Engineer: The target is a toxin from Sphingomonadales: MSFKGQNVDLTLAVEEDLAEIWRYSFDRWGIKKADSYFDNLVACCEKIGDCGVRSKATEGLPLGVEVMRCQEHYIFFMPDDRSIILAILHGSMDMLHHVKDRL

The starting minibinder is: MEEEAERLIEEIEEREDLSDEELDEFQTRLFTLLNAMEARLAAASGEARRRELMRLIRRMERAARILIRHRLRRRRRRRR

Predicted structure:
Amino acid sequence: MSFKGQNVDLTLAVEEDLAEIWRYSFDRWGIKKADSYFDNLVACCEKIGDCGVRSKATEGLPLGVEVMRCQEHYIFFMPDDRSIILAILHGSMDMLHHVKDRL
Amino acid sequence: MEEEAERLIEEIEEREDLSDEELDEFQTRLFTLLNAMEARLAAASGEARRRELMRLIRRMERAARILIRHRLRRRRRRRR
């Protein structure tokens, strides 16, 4: 049995998040690990769009915003007809503040 | 190497397609130069010099997003 999940939209802000994450990874581990880490983040985003991933409720999240952990980052998204990725943030960041700024 | 950064930005902005090898090379070059320009900004004296470097850094960050889009397109082409 197979089904088609919903497509996912990446915002401009998320493209910036990905650029910064790739840069950090490149600086620390080199191009091969930066590529692998990037590919895994994008695969998580695609899973959100395709499979309708359910998140756990997280205290303080704005209404309609969900979160999924992917590697050392957290992907914030709004499930809708097409899921919209709002942010990809490292766990050490003030994540709730950054998410609210993007709504 | 500010002149090298400017030439690289222009090439990135003009290219519609990049080979896998070109994309890897451009990302490596751009982020290496971006790190160097941020170091120069931190060491710079004078407000005019800082503004000039910040403008260049912002252009480099926009070019970085273009390269990320190329990577997203490459991933889509490789899907199974």

Analyst: All structures and changes in binding described here are computed, not measured.

Engineer: Binder Arg71, on helix 3, forms a salt bridge with target Asp35 and rests against Phe38. With Arg71→Lys, would binding suffer?

Analyst: No, predicted binding actually improves, and this mutant becomes the reference. Lysine keeps both contacts, so they don't explain the gain; its smaller charged tip may simply fit better.

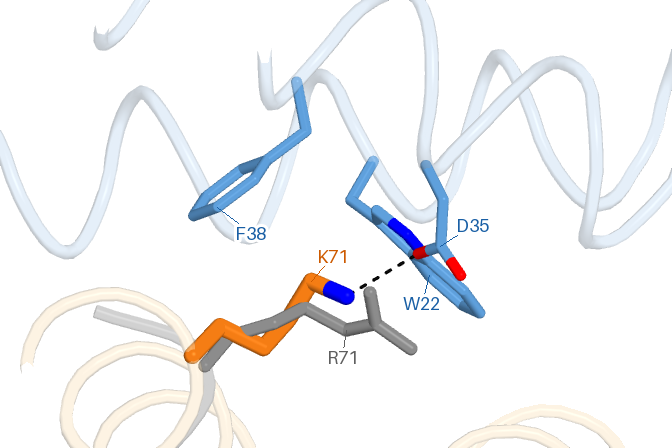
Arg71→Lys, with the old side chain gray, the new one orange, and target Trp22, Asp35 and Phe38 blue. Throughout, dashed lines are the polar contacts of just the one model drawn; the discussion ignores those that don't recur across predictions.

Engineer: Binder Arg75, a turn further along, lies over target Val42 and Ala43 and pairs with Glu46. Arg75→Trp: good idea or bad idea?

Analyst: Neither, really. Predicted binding holds steady, and the reference stays. Tryptophan covers the same patch plus target Asp39, hydrogen-bonding to its backbone, while binder Arg74 gains a salt bridge to target Asp35. Lost bridges to target Glu46 and, from binder Arg79, to target Asp50 may offset that.

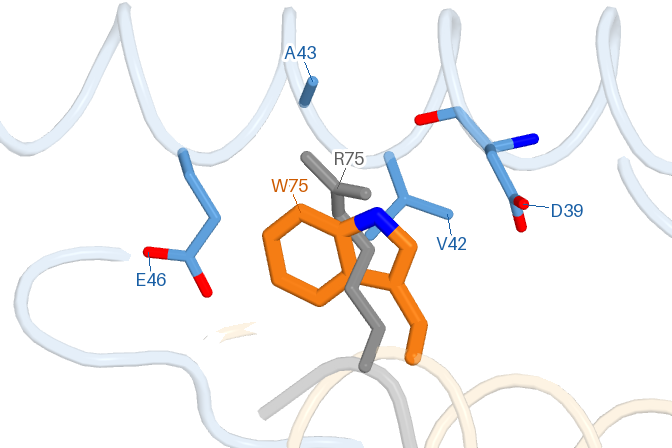
Arg75→Trp beside target Asp39, Val42, Ala43 and Glu46.

Engineer: Binder Glu38, on helix 2, pairs with target Arg23, and binder Lys71 meets target Asp35 and Phe38. Would you expect Glu38→Asp + Lys71→Arg to destabilise the complex?

Analyst: Yes, the complex is predicted to be less stable, so the pair is dropped. Both positions keep their partners. Undoing the helpful lysine replacement is a plausible cause, though this mutant doesn't separate the two.

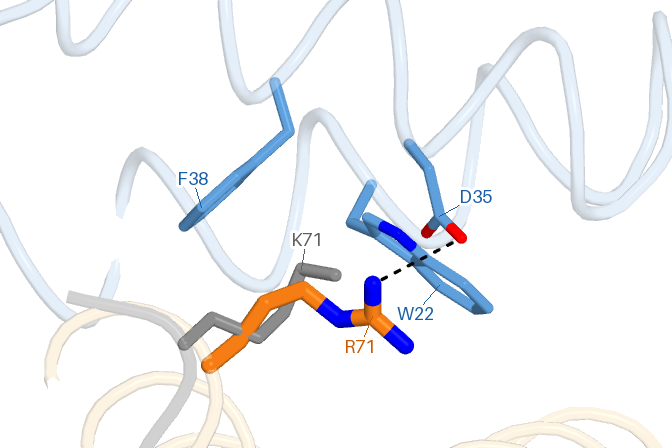
Lys71→Arg beside target Trp22, Asp35 and Phe38.

Engineer: Binder Thr28, on helix 2, touches target Phe26, and binder Arg75 spans target Val42, Ala43 and Glu46. Explain what Thr28→Val + Arg75→Trp does.

Analyst: It enhances predicted binding and becomes the reference. Valine stays on target Phe26, and tryptophan again bonds to the backbone of target Asp39. Since tryptophan alone is neutral, valine appears to tip the balance, perhaps because a methyl suits the aromatic ring better than a hydroxyl.

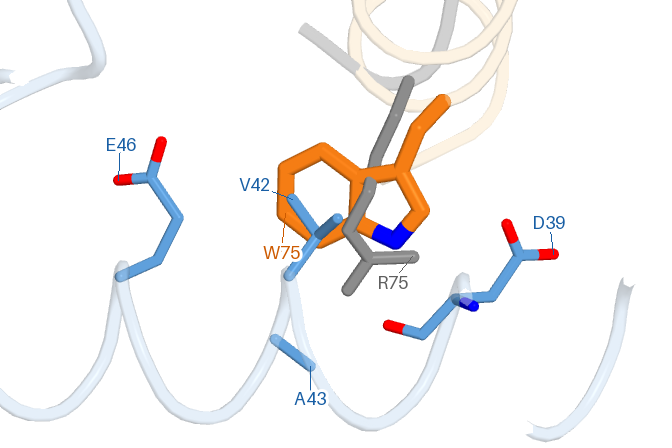
Arg75→Trp with target Asp39, Val42, Ala43 and Glu46.

Engineer: Binder Asn35, on helix 2, hydrogen-bonds to target Arg23 and Asp27. True or false: compared with the reference, Asn35→Ser changes binding very little.

Analyst: True, as modelled. Serine keeps only the bond to target Arg23, suggesting that the one to Asp27 is dispensable here. The reference retains asparagine.

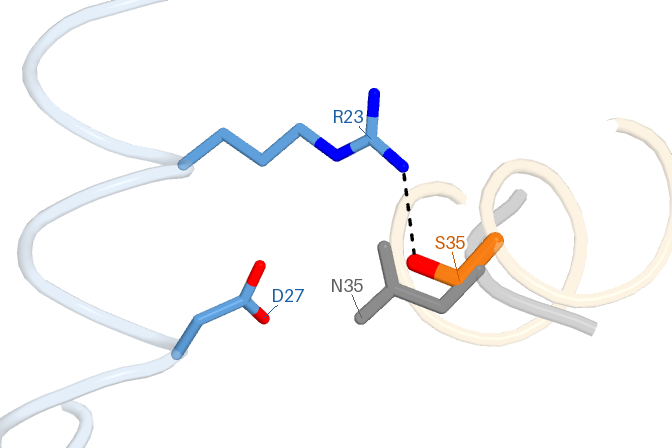
Asn35→Ser beside target Arg23 and Asp27.

Engineer: On helix 3, binder Arg69 pairs with target Glu15, and binder Lys71 contacts target Trp22, Asp35 and Phe38. With Arg69→Pro + Lys71→Ala, would binding suffer?

Analyst: No, it is predicted to hold steady, leaving the reference unchanged. Both positions keep their packing but lose their salt bridges, and binder Arg65 loses its bridge to target Glu16. Binder Val28 newly reaches target Ile31, but that hardly explains the tolerance, especially as proline usually strains a helix.

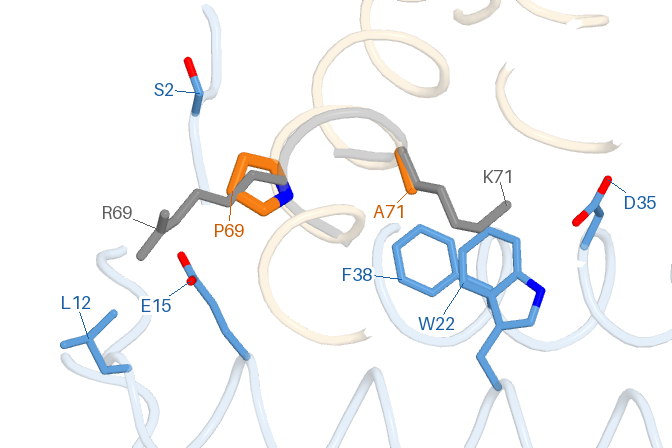
Arg69→Pro + Lys71→Ala with target Ser2, Leu12, Glu15, Trp22, Asp35 and Phe38.

Engineer: Binder Asp24, on helix 2, touches target Ile31 and sits near the like-charged Asp35. Asp24→Asn: good idea or bad idea?

Analyst: Bad idea; predicted binding drops, so aspartate stays. Asparagine still touches target Ile31 and removes the apparent repulsion, so the contacts don't account for the loss.

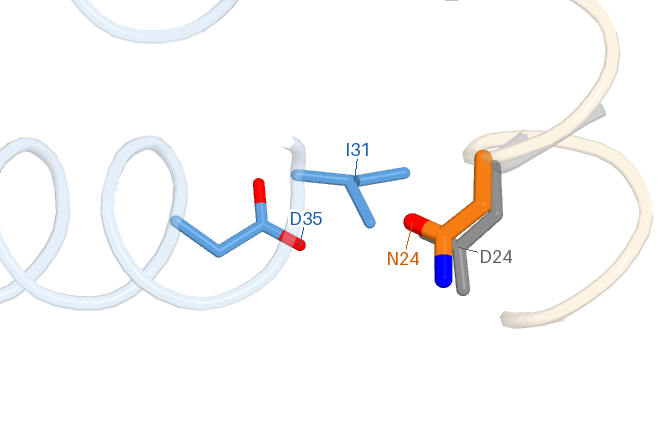
Asp24→Asn beside target Ile31 and Asp35.

Engineer: Binder Lys71 meets target Trp22, Asp35 and Phe38, while binder Trp75 covers target Asp39, Val42, Ala43 and Glu46. Would you expect Lys71→Arg + Trp75→Arg to destabilise the complex?

Analyst: Yes, computed stability falls, and the reference stands. The arginines pair with target Asp35 and Glu46, but the contacts with Trp22 and Asp39 disappear. That lost packing and backbone hydrogen bond probably outweigh the regained Glu46 bridge, though neither replacement can be blamed alone.

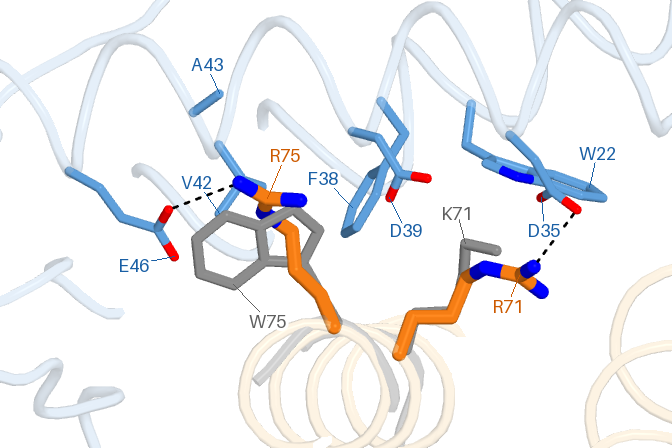
Lys71→Arg + Trp75→Arg with target Trp22, Asp35, Phe38, Asp39, Val42, Ala43 and Glu46.

Engineer: Binder Asp24 leans on target Ile31, and binder Arg69 pairs with target Glu15. Explain what Asp24→His + Arg69→Lys does.

Analyst: It greatly impairs predicted binding and is discarded. Both keep those contacts, and histidine adds a hydrogen bond to target Asp35. However, binder Arg74 loses its bridge to that aspartate and binder Trp75 loses its backbone bond. These indirect losses may be the cost, despite a new bridge from binder Arg78 to target Asp39.

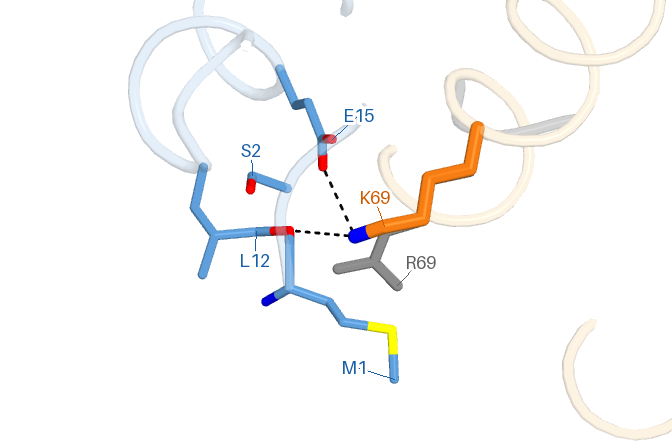
Arg69→Lys beside target Met1, Ser2, Leu12 and Glu15.

Engineer: Binder Ile68, on helix 3, nestles among target Glu15, Leu18, Ala19 and Phe38. True or false: Ile68→Met changes binding very little.

Analyst: False; modelled binding deteriorates, so isoleucine stays. Methionine keeps the hydrophobic partners but loses target Glu15. A branched, less flexible side chain probably fills this site better.

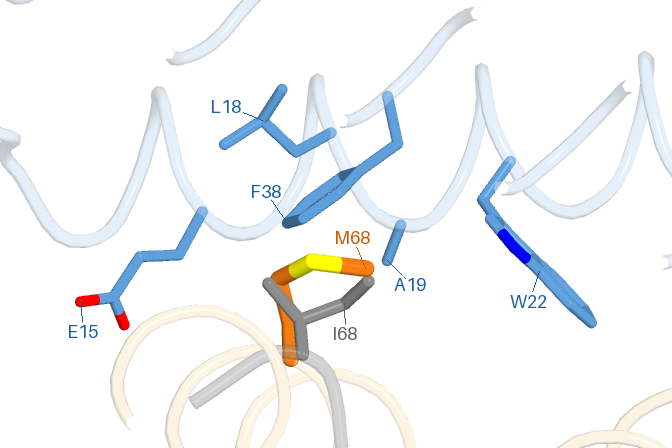
Ile68→Met among target Glu15, Leu18, Ala19, Trp22 and Phe38.

Engineer: Binder Arg74, on helix 3, forms a salt bridge with target Asp35. With Arg74→Lys, would binding suffer?

Analyst: Yes, it is predicted to suffer, and arginine is kept. Lysine finds no lasting contact with the target, and a new bridge from binder Arg78 to target Asp39 doesn't compensate. This position seems to need arginine's reach as well as its charge.

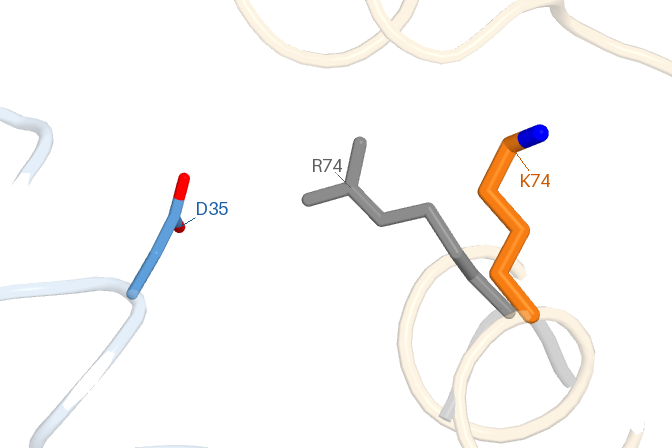
Arg74→Lys with target Asp35.

Engineer: Binder Val28 rests on target Phe26, and binder Asn35 bonds to target Arg23 and Asp27. Val28→Met + Asn35→Ser: good idea or bad idea?

Analyst: Bad idea; expected affinity drops, and neither is adopted. Methionine shifts to target Ile31, while serine only grazes Arg23 and Asp27. Serine alone is neutral, so methionine leaving target Phe26 is the likelier cause, perhaps compounded by the lost hydrogen bonds.

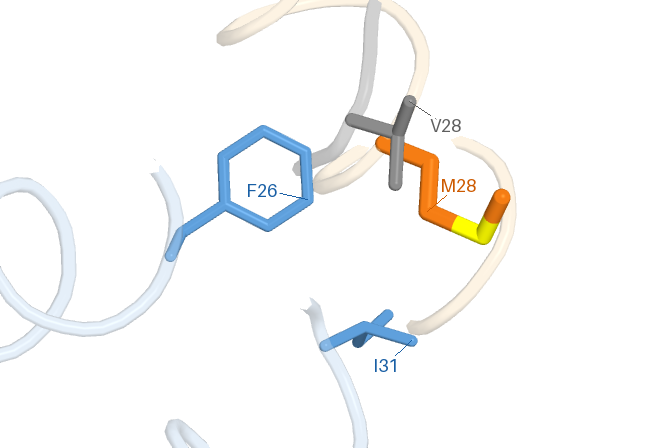
Val28→Met beside target Phe26 and Ile31.

Engineer: Binder Phe31, on helix 2, touches target Trp22, Arg23 and Phe26; binder Leu72, on helix 3, touches target Phe3, Leu10, Phe38 and Val42. Would you expect Phe31→Glu + Leu72→Tyr to destabilise the complex?

Analyst: No, predicted stability stays about the same, and the reference is kept. Glutamate loses target Trp22 and sits near the like-charged Asp27, but pairs with Arg23. Tyrosine trades target Leu10 and Phe38 for Gly5 and a hydrogen bond to Glu46, while binder Trp75 loses its backbone bond. The new polar contacts may balance the losses.

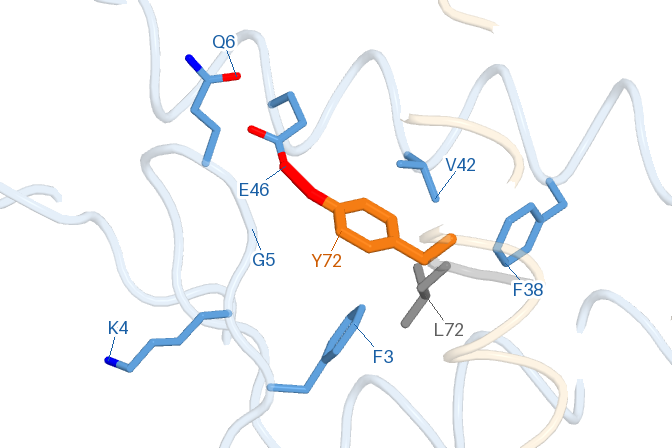
Leu72→Tyr with target Phe3, Lys4, Gly5, Gln6, Phe38, Val42 and Glu46.

Engineer: Binder Glu38 pairs with target Arg23. Binder Arg65, on helix 3, lies against target Glu15 and forms a salt bridge with Glu16. Explain what Glu38→Asp + Arg65→Val does.

Analyst: It enhances computed binding, giving a new reference. Aspartate keeps the bridge to target Arg23, and valine touches both glutamates without a charge pair. A compact side chain might pack there with less loss of flexibility, but this mutant alone cannot assign the credit.

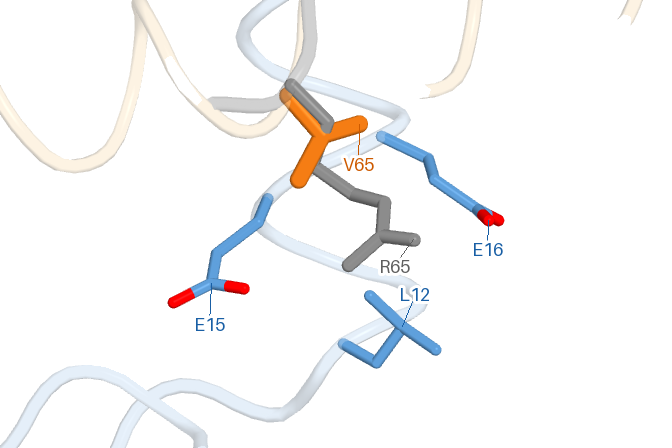
Arg65→Val beside target Leu12, Glu15 and Glu16.

Engineer: Binder Gln27, on helix 2, touches target Trp22, and binder Asn35 bonds to target Arg23 and Asp27. True or false: Gln27→Leu + Asn35→Ser changes binding very little.

Analyst: True in the prediction, so neither is carried forward. Leucine stays on target Trp22, and serine bonds only to Asp27. Binder Glu61 picks up target Arg23 and binder Ile68 reaches target Trp22, possibly making up for the lost bond.

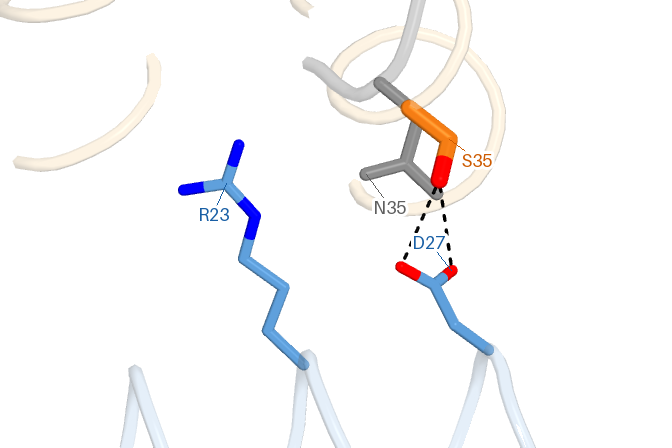
Asn35→Ser with target Arg23 and Asp27.

Engineer: Binder Asp38 pairs with target Arg23. With Asp38→Glu, would binding suffer?

Analyst: No, it is expected to hold steady, and the reference keeps aspartate. Either acid makes the salt bridge, which points to Arg65→Val as the source of the earlier gain.

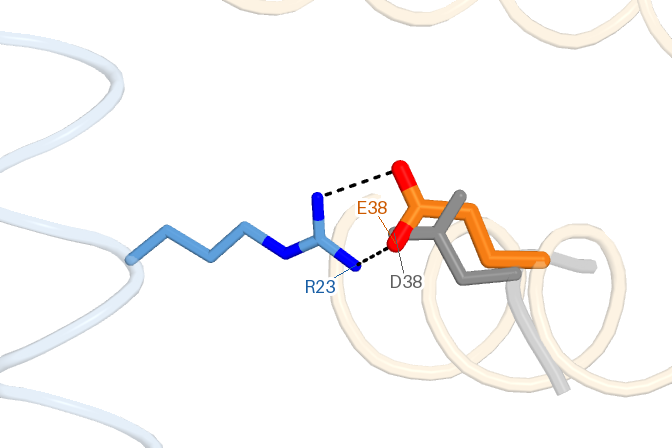
Asp38→Glu beside target Arg23.

Engineer: Which design is best overall?

Analyst: The one carrying Thr28→Val + Glu38→Asp + Arg65→Val + Arg71→Lys + Arg75→Trp. It is predicted to bind far better than the start, with a confidently modelled interface: MEEEAERLIEEIEEREDLSDEELDEFQVRLFTLLNAMDARLAAASGEARRRELMRLIRRMERAAVILIRHKLRRWRRRRR

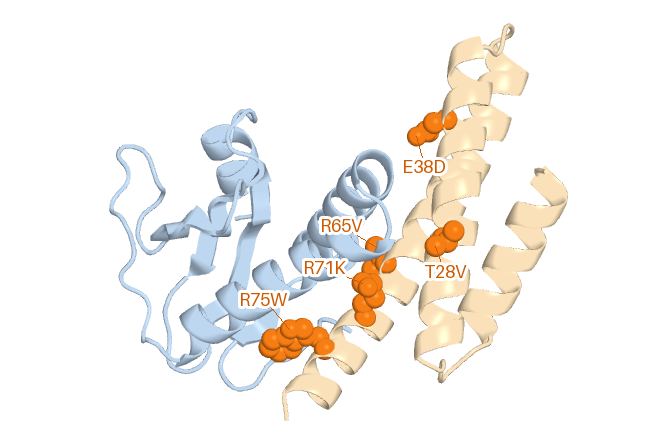
The final complex, with the target pale blue, the binder pale orange and side chains that differ from the start as orange spheres.

Engineer: What does this target want from a binder?

Analyst: The predictions favor two helices with nonpolar packing bordered by charge pairs. On binder helix 2, that means valine at 28 against target Phe26, either acid at 38 facing target Arg23, and aspartate at 24 despite the nearby like charge.

On binder helix 3, they favor compact valine at 65, branched isoleucine at 68 against target Leu18, Ala19 and Phe38, and lysine at 71 with arginine at 74 around target Asp35. Binder Trp75 covers the patch around target Val42, though it brings no predicted gain alone. Binder position 35 accepts serine, while changes at 27, 31, 69 and 72, and alanine at 71, are seen to be tolerated only in particular pairs.

In the binder, the predictions argue against asparagine at 24, methionine at 68 and probably 28, and especially Asp24→His + Arg69→Lys. They also warn against treating lysine and arginine as interchangeable: positions 71 and 74 face the same target aspartate yet have opposite preferences.